# Designing a minibinder against bacterial calpastatin

How can a small helical protein grip a surface that is partly oily, partly polar and studded with charges of both signs? This site on bacterial calpastatin mixes aromatic rings, small polar side chains and charged groups across helices and loops. A binder must cover the nonpolar patches while replacing the hydrogen bonds of the water it displaces.

The target sequence: MPSVRLPGVTDPYHLARFVAAQDGVYPGALAELRRGRKTSHWMWFVFPQLRGLGRSPTAQHYGIASLAEARAYLAHAVLGPRLHEASATVLAAPGSAEAILGPVDALKLRSSMTLFAAAADDPAPFGAVLRRFFDGAPDAATEVLLRG

The starting binder, 88 residues long: MEEEESEEEEEERRERLKKELKKLMKEYLKYVKKDPDKVVEEFGEDELVDMYPFAGRVVKKGSIKALEEVKKVLKIFVKALKELLEKQ

Modelled complex:
């Protein structure tokens, strides 16, 4: 059944903010990952992390608030496939996470993959990234925040 | 086809959004320069360093939706900078 057209019912987590940020930006981000070198700024909304890890208004705006939001992100018709694609692309890229993304964004990748591995029905795509780049070790700060 | 914006209307909207975003970008830098150490302490160096180039790329290559989104985020950031720096 199509949902009743009530205000806010179709996007309770406001995932539209990610779609808007990525619009016209995502193809370039993917190309940078394929080359194995990030050269522009898109980490906040292509590999989102749990809210509370970044301190800036931008990091807070693109922070994922909960496992429920992360699950909704994965279920989203646009964002879910894009996250899987971006994850597979970085997994295949040459070099270390630090060489591809820089040291700070490598930590954001670890945080993001930890979050989505915890949220996903099939964590294997995100776990593969953790195994390749981080010896399978999840981001401890993300795990602490998820435990409450 | 009522939802299709004419090519001319779309370009006018895009140019207006670019101009507004560029103005916010200048305001962002103005406040950051007032006390960079305090801004870095409050918001983190990596987040501060990343915001301006992100906005710049969206001005050059972003869709109207991306321009509107980034304008909203940068307005929030500039407001936070003003509050941090003008209370002193």
């Amino acid at each position: 059944m199509p949902s009743v057209r009530l205000p806010g019912v179709t996007d309770p987590y406001h995932l539209a903010r990610f779609v808007a940020a990525q619009d016209g930006v995502y193809p370039g981000a993917l190309a940078e990952l394929r080359r194995g070198r990030k050269t522009s700024h898109w980490m906040w909304f292509v590999f989102p992390q749990l809210r509370g890890l970044g301190r800036s208004p931008t990091a807070q705006h693109y922070g994922i608030a909960s496992l429920a939001e992360a699950r909704a992100y994965l279920a989203h018709a646009v964002l879910g496939p894009r996250l899987h694609e971006a994850s597979a692309t970085v997994l295949a890229a040459p070099g270390s996470a630090e060489a591809i993304l820089g040291p700070v964004d490598a930590l954001k990748l670890r945080s993001s993959m930890t979050l989505f591995a915890a949220a996903a029905d099939d964590p294997a795509p995100f776990g593969a990234v953790l195994r390749r780049f981080f010896d399978g070790a999840p981001d401890a700060a993300t795990e602490v925040l998820l435990r409450g | 086809m009522e939802e299709e914006e004419s090519e001319e209307e779309e370009e006018e909207r895009r140019e207006r959004l670019k101009k507004e975003l560029k103005k916010l970008m200048k305001e962002y830098l103005k406040y950051v320069k007032k006390d960079p150490d305090k801004v870095v302490e409050e918001f983190g160096e990596d987040e501060l360093v990343d915001m301006y180039p992100f906005a710049g790329r969206v001005v050059k290559k972003g869709s109207i939706k991306a321009l509107e989104e980034v304008k909203k985020v940068l307005k929030i950031f500039v407001k936070a900078l003003k509050e941090l720096l003008e209370k002193q």

Structures and outcomes here are computed rather than measured, so read every effect on binding as a prediction. Each trial edits the working design, the best binder so far, and is compared with it.

## Trial 1

Problem: The binder's Phe43 rests against target Ser56 and Pro57, Phe54 against target Trp44 and Phe45, and Val73 against target Thr58, His61 and Tyr62. What follows from changing phenylalanine 43 to isoleucine, phenylalanine 54 to alanine and valine 73 to glutamate?

Solution: Predicted affinity is much lower, with no reliable pose. Removing rings and putting a charge into a packed spot could each contribute. The starting design stays.

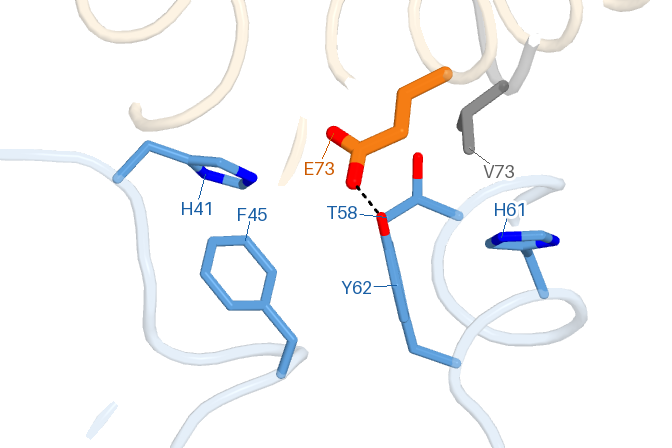
Valine 73 to glutamate near target Thr58, His61 and Tyr62, with the old side chain gray, the new orange and target residues blue. Throughout, dashed lines are the polar contacts of just the one model drawn; the text follows the consensus of the predictions, so the two can differ.

## Trial 2

Problem: Asp46, in binder helix 3, touches target Val104 and forms a salt bridge with target Lys108; Lys72 has no steady partner. What if we change aspartate 46 to tyrosine and lysine 72 to tyrosine?

Solution: The pair is predicted to weaken binding and is dropped. The pose becomes uncertain, perhaps because tyrosine cannot replace the salt bridge.

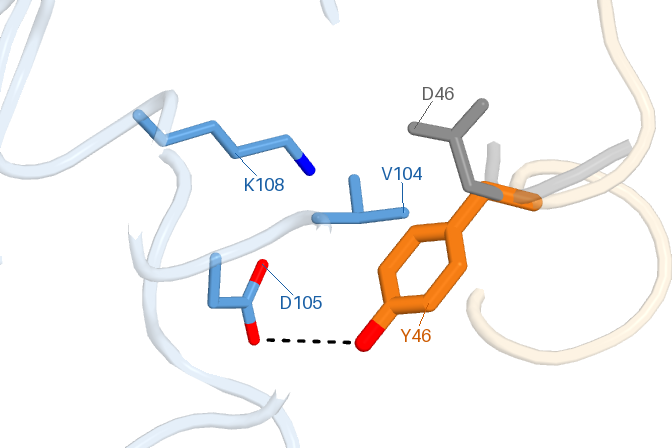
Aspartate 46 to tyrosine beside target Val104, Asp105 and Lys108.

## Trial 3

Problem: Phe43, in binder helix 2, covers target Ser56 and Pro57, while Arg57, in helix 3, hydrogen-bonds to target Ser40. How do phenylalanine 43 to tyrosine and arginine 57 to glutamate fare?

Solution: Predicted affinity is higher, and both edits enter the working design. Tyr43 keeps the ring's contacts, and Glu57 touches target Ser40 without the hydrogen bond. The salt bridge to target Lys108 shifts from binder Glu47 to Asp50. These contacts do not clearly explain the gain.

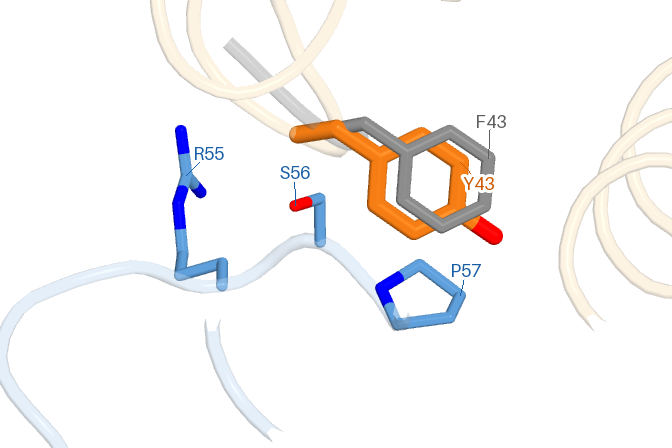
Phenylalanine 43 to tyrosine beside target Arg55, Ser56 and Pro57.

## Trial 4

Problem: Binder Glu47 hydrogen-bonds to target Trp44 and touches Gly54 and Ser56; binder Val73 meets target Thr58 and His61. What comes of glutamate 47 to lysine with valine 73 to alanine?

Solution: Binding is predicted to weaken sharply, no dependable pose emerges, and both are discarded. Lysine cannot accept tryptophan's hydrogen bond and may repel target Lys108, while alanine fills less space.

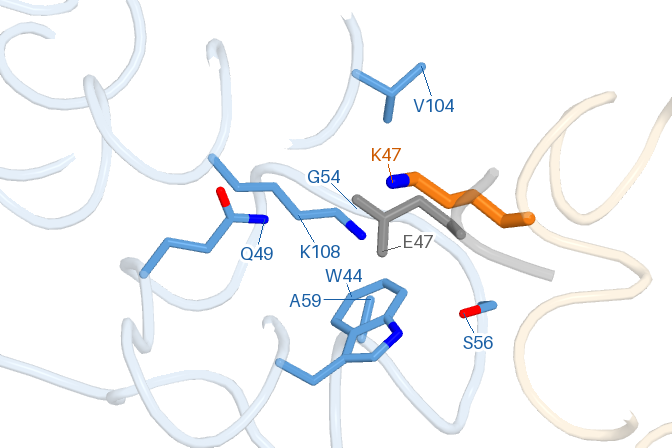
Glutamate 47 to lysine near target Trp44, Ser56 and Lys108.

## Trial 5

Problem: Binder Asp46 touches target Val104, and binder Glu57 touches target Ser40. What happens with aspartate 46 to glutamate and glutamate 57 to arginine?

Solution: Predicted affinity falls steeply and the placement is unresolved, so neither is kept. The starting design accommodated Arg57, which casts some suspicion on the longer acid at 46, though neither edit is isolated.

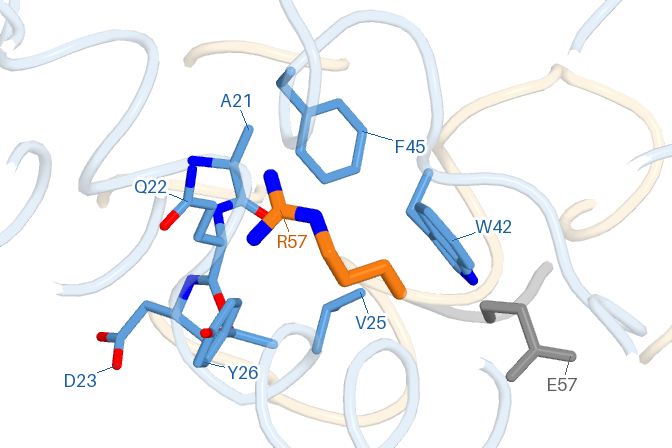
Glutamate 57 to arginine, overlaid on the earlier pose near target Asp23, Val25 and Phe45.

## Trial 6

Problem: Binder Glu41 makes a backbone hydrogen bond with target Arg55. In helix 4, Glu69 hydrogen-bonds to target His61 and Tyr62, Val73 meets target Thr58 and His61, and Ala80 grazes target Pro57. What about glutamate 41 to aspartate, glutamate 69 to aspartate, valine 73 to glutamate and alanine 80 to phenylalanine?

Solution: The set is predicted to weaken binding greatly and is dropped, with no trustworthy complex. Asp69 may fall short of its partners, and Glu73 may bury a charge.

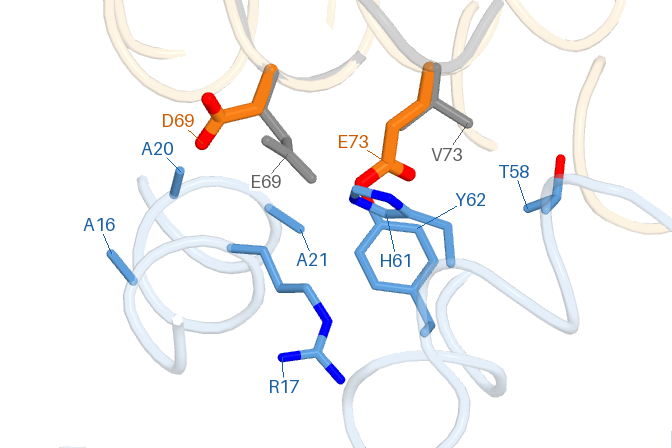
Glutamate 69 to aspartate and valine 73 to glutamate, overlaid on the earlier pose near target Thr58, His61 and Tyr62.

## Trial 7

Problem: Binder Tyr43 covers target Ser56 and Pro57, Phe54 meets target His41 and Phe45, and Lys65 and Ala66 brush the region around target Ala20. How do tyrosine 43 to phenylalanine, phenylalanine 54 to histidine, lysine 65 to glutamine and alanine 66 to asparagine fare?

Solution: Predicted affinity is higher, and all four are carried forward. His54 still touches target Phe45 and now hydrogen-bonds to the backbone of target His41. Asn66 bonds to the backbone of target Ala20 and Ala21, and Gln65 rests against Ala20. Phe43 keeps its partners, while binder Ser63 loses contact with target Asp23. Satisfying the target's backbone groups plausibly drives the gain.

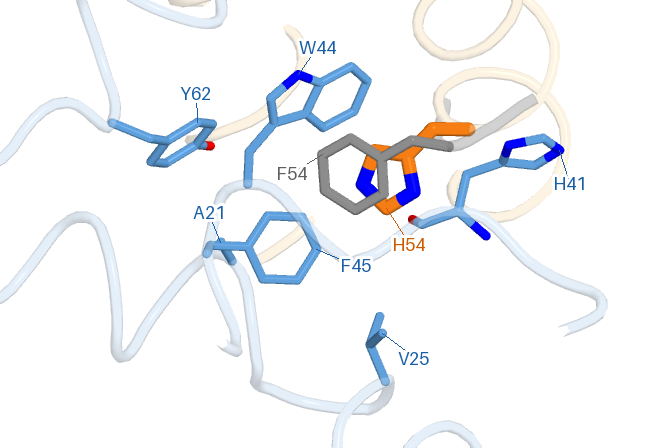
Phenylalanine 54 to histidine near target His41, Trp44 and Phe45.

## Trial 8

Problem: Binder Phe43 covers target Ser56 and Pro57, Glu69 bonds to target His61 and Tyr62, and Ala80 skims target Pro57. What do phenylalanine 43 to histidine, glutamate 69 to aspartate and alanine 80 to glycine bring?

Solution: They bring much lower predicted affinity and no settled pose, so the working design stands. Asp69 again may lack reach, but a more polar ring or a helix-loosening glycine could also matter.

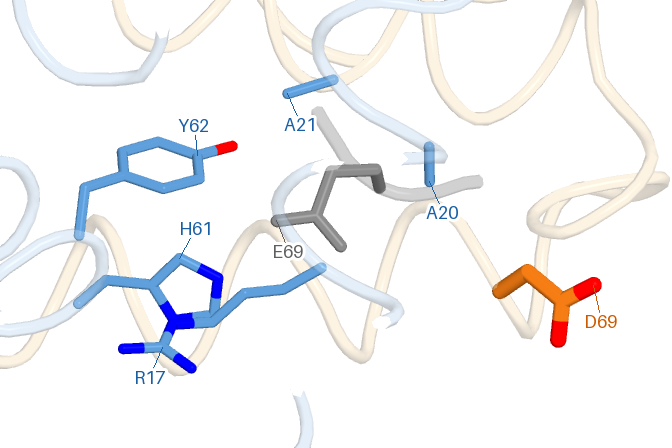
Glutamate 69 to aspartate, overlaid on the earlier pose near target Arg17, His61 and Tyr62.

## Trial 9

Problem: Binder Phe43 lies against target Ser56 and Pro57, Gln65 against target Ala20, and Ile76 lightly against target Pro57 and His61. What if we change phenylalanine 43 to tyrosine, glutamine 65 to leucine and isoleucine 76 to threonine?

Solution: Binding is predicted to weaken substantially, without a credible pose, and the edits are dropped. Tyr43 was tolerated earlier, so the others are likelier causes; polar Thr76 might disturb the binder's own packing.

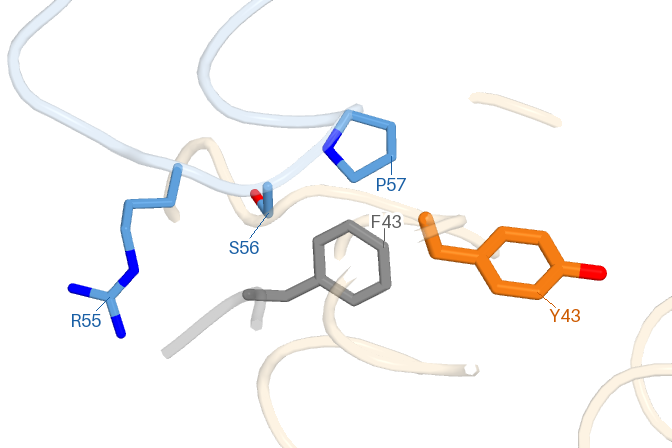
Phenylalanine 43 to tyrosine, overlaid on the earlier pose beside target Arg55, Ser56 and Pro57.

## Trial 10

Problem: Binder Glu41 makes a backbone hydrogen bond with target Arg55, and binder His54 bonds to target His41 and touches Phe45. What follows from glutamate 41 to tyrosine and histidine 54 to tyrosine?

Solution: Predicted affinity is far lower, and neither is kept. The binder docks differently: Tyr41 has no steady partner, while Tyr54 meets target Leu53, Leu107 and Ala141 and hydrogen-bonds to Asp139. Since phenylalanine fitted at 54, tyrosine's extra hydroxyl may crowd the original site.

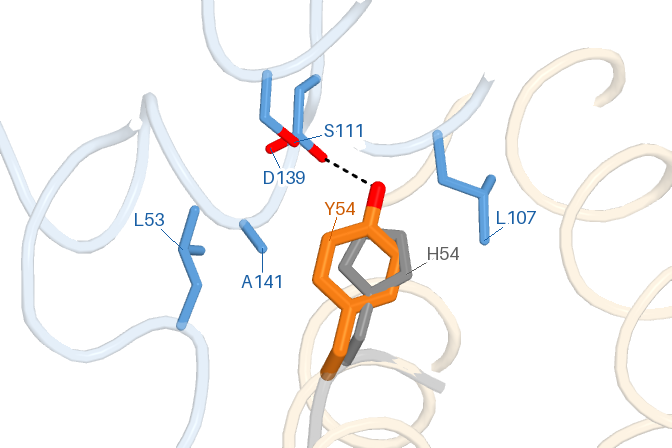
Histidine 54 to tyrosine near target Leu53, Leu107 and Asp139, with the old binder overlaid on the variant's pose.

## Trial 11

Problem: Binder Glu69 lies along target Arg17, Ala20 and Ala21 and bonds to His61 and Tyr62; binder Ala80 grazes target Pro57. How do glutamate 69 to tryptophan and alanine 80 to tyrosine fare?

Solution: The pair is predicted to weaken binding severely and is discarded. No convincing pose remains, probably because the glutamate's hydrogen bonds are lost or the rings are too bulky.

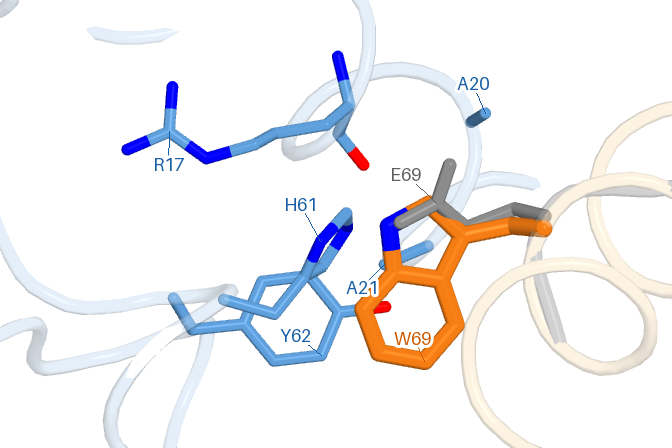
Glutamate 69 to tryptophan, overlaid on the earlier pose near target Arg17, His61 and Tyr62.

## Trial 12

Problem: Binder Glu47 touches target Trp44 and bonds to Ser56. Binder Asp50 meets target His41 and Trp44, close to the like charge of target Asp105. What comes of glutamate 47 to aspartate with aspartate 50 to serine?

Solution: Predicted affinity is much higher, and both join the working design. Asp47 hydrogen-bonds to target Trp44 and Ser56 and forms a salt bridge with target Lys108. Ser50 keeps its packing partners without the charge, and binder His54 now reaches target Trp44. A better-placed acid and reduced repulsion probably share the credit.

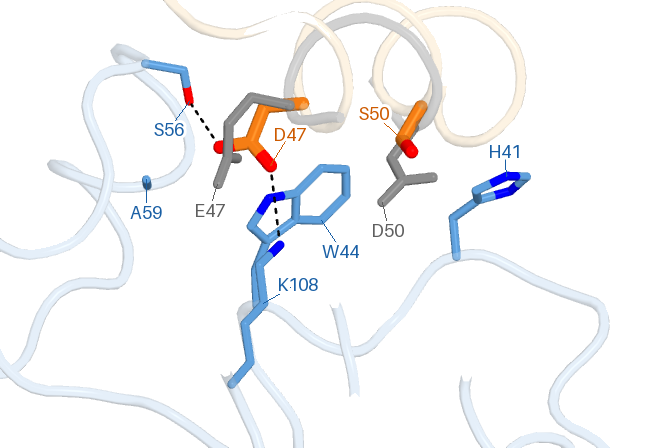
Glutamate 47 to aspartate and aspartate 50 to serine among target His41, Trp44, Ser56 and Lys108.

## Trial 13

Problem: Binder Asp47 links target Trp44, Ser56 and Lys108, while binder Phe77 covers target Ser56, Pro57 and Thr58. What happens with aspartate 47 to alanine and phenylalanine 77 to tyrosine?

Solution: Predicted affinity drops sharply, the pose is indeterminate, and both are rejected. Alanine cannot make the acid's polar links, a likely cause, though the added hydroxyl may contribute.

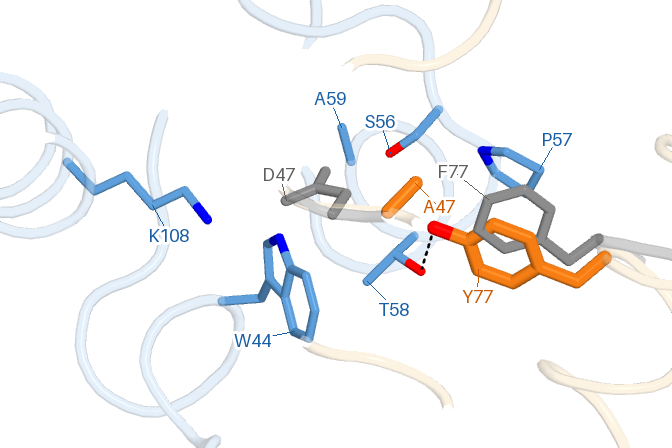
Aspartate 47 to alanine and phenylalanine 77 to tyrosine near target Trp44, Ser56, Pro57 and Lys108.

## Trial 14

Problem: Binder Pro53 touches target His41, the loop residue Ser63 bonds to target Asp23, and Gln65 touches target Ala20. What about proline 53 to glycine, serine 63 to threonine and glutamine 65 to lysine?

Solution: The set is predicted to strengthen binding and is carried forward. Thr63 keeps the hydrogen bond, and both it and Lys65 lean against target Asp23. Gly53 only brushes target His41, but binder Glu57 now bonds to that residue's backbone and touches Ser40. Removing proline may let helix 3 settle, and lysine may complement the target's acid.

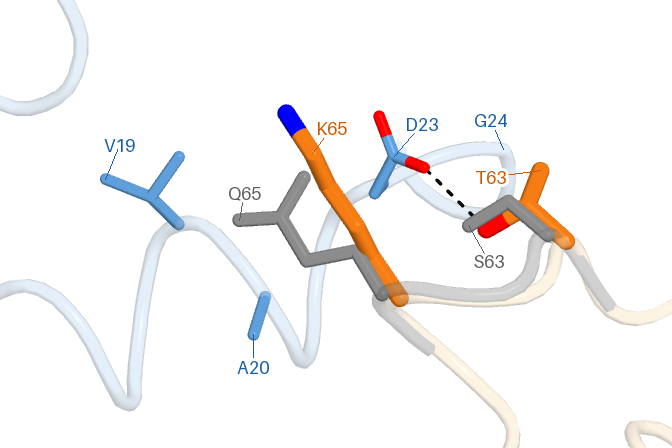
Serine 63 to threonine and glutamine 65 to lysine near target Ala20 and Asp23.

## Trial 15

Problem: Binder Glu42 makes a backbone hydrogen bond with target Arg55, and Phe43 covers target Ser56 and Pro57. How do glutamate 42 to glycine and phenylalanine 43 to isoleucine fare?

Solution: Predicted affinity is lower, so neither stays. Ile43 keeps the same partners, but Gly42 loses the hydrogen bond, perhaps because glycine loosens the end of helix 2.

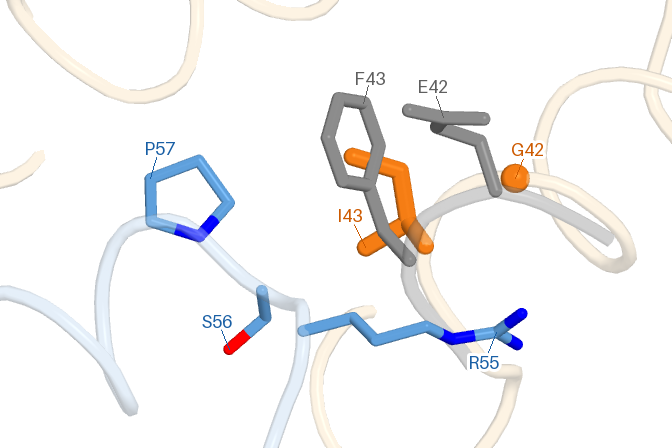
Glutamate 42 to glycine and phenylalanine 43 to isoleucine beside target Arg55, Ser56 and Pro57.

## Trial 16

Problem: Gly44, in a binder loop, skims target Arg55, and Phe77 spans target Ser56, Pro57 and Thr58. What do glycine 44 to glutamine and phenylalanine 77 to isoleucine bring?

Solution: They are predicted to weaken binding and are dropped. Gln44 bonds to the backbone of target Arg55, and binder Met51 reaches target Trp44. However, Ile77 retains only target Pro57, and binder Val73 loses target Thr58. The lost packing seems to outweigh the gains.

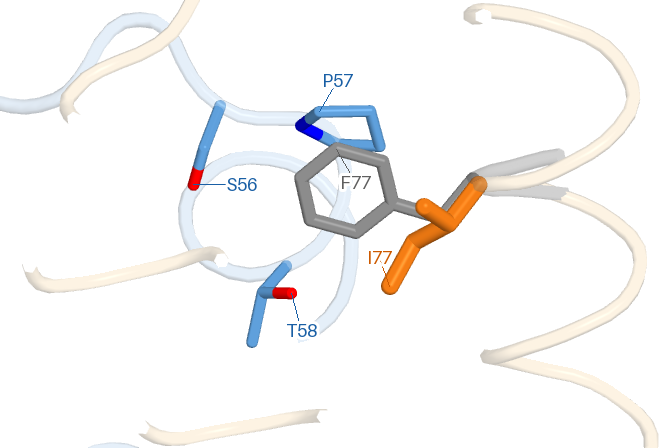
Phenylalanine 77 to isoleucine beside target Ser56, Pro57 and Thr58.

## Trial 17

Problem: Binder Glu41 grazes target Arg55, Asp46 and Asp47 pair with target Lys108, and Glu57 bonds to target His41. What follows from glutamate 41 to tryptophan, aspartate 46 to isoleucine, aspartate 47 to isoleucine and glutamate 57 to tyrosine?

Solution: Predicted affinity is far lower, no pose is dependable, and the working design stands. The isoleucines probably leave target Lys108 and Trp44 without their polar partners.

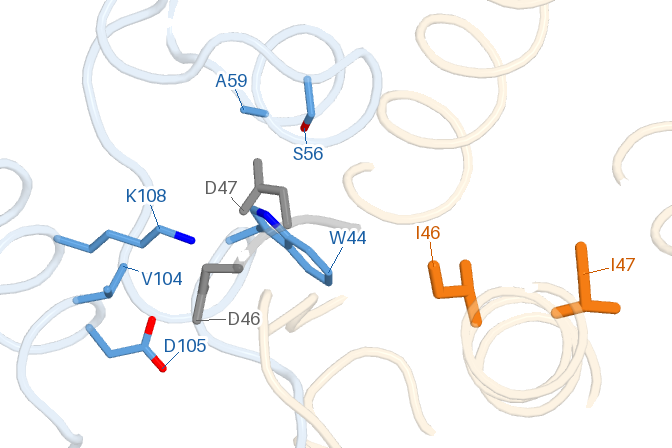
Aspartate 46 to isoleucine and aspartate 47 to isoleucine, overlaid on the earlier pose near target Trp44, Val104 and Lys108.

## Trial 18

Problem: Binder Phe43 covers target Ser56 and Pro57; Gly44, Gly53 and Ile76 lightly touch target Arg55, His41 and Pro57, respectively. What comes of phenylalanine 43 to methionine, glycine 44 to serine, glycine 53 to proline and isoleucine 76 to valine?

Solution: Binding is predicted to weaken greatly, with no reliable placement, and none is kept. Earlier designs accommodated Pro53, so losing the ring or trimming residue 76 may matter, but the cause is unresolved.

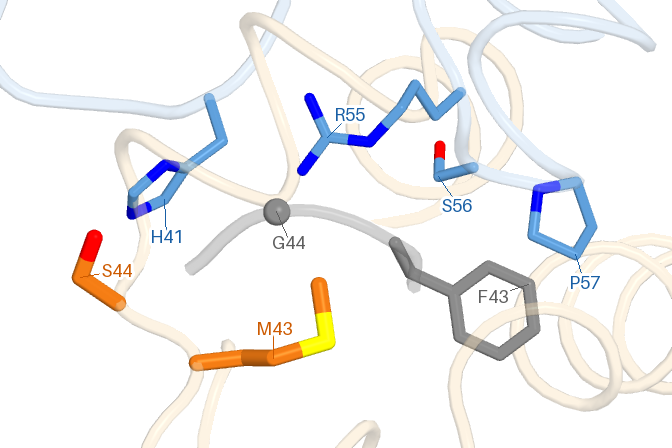
Phenylalanine 43 to methionine and glycine 44 to serine, overlaid on the earlier pose near target Arg55, Ser56 and Pro57.

## What this target wants

The best design comes from trial 14, with a confidently modeled interface and much higher predicted affinity than the start.

Its sequence: MEEEESEEEEEERRERLKKELKKLMKEYLKYVKKDPDKVVEEFGEDDLVSMYGHAGEVVKKGTIKNLEEVKKVLKIFVKALKELLEKQ

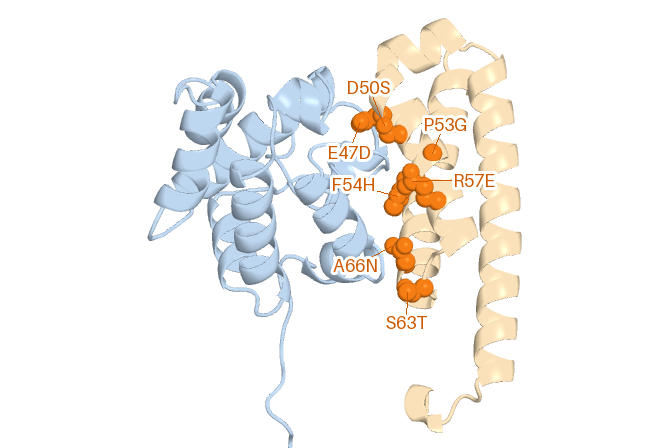
The final complex, with the target pale blue, the binder pale orange and side chains that differ from the start as orange spheres.

Edits always came in groups, so preferences at single positions are inferences. In binder helix 3, the predictions favor short acids at 46 and 47 facing target Lys108, with Asp47 also bonding to target Trp44 and Ser56. They favor small, neutral Ser50 near target Asp105, and Gly53 alongside His54 and Glu57, which both bond to the backbone of target His41.

Around target Ser56, Pro57 and Thr58, they favor nonpolar cover from binder Phe43, Met51, Val73 and Phe77. Polar links complete the interface: binder Glu42 to target Arg55, Thr63 with neighboring Lys65 to target Asp23, Asn66 to the backbone of target Ala20 and Ala21, and long-reaching Glu69 to target His61 and Tyr62.

The predictions disfavor sets of edits that remove the acids at binder positions 46 and 47, shorten or enlarge Glu69, charge or shrink Val73, put tyrosine at 54, or give up the aromatic rings at 43 and 77.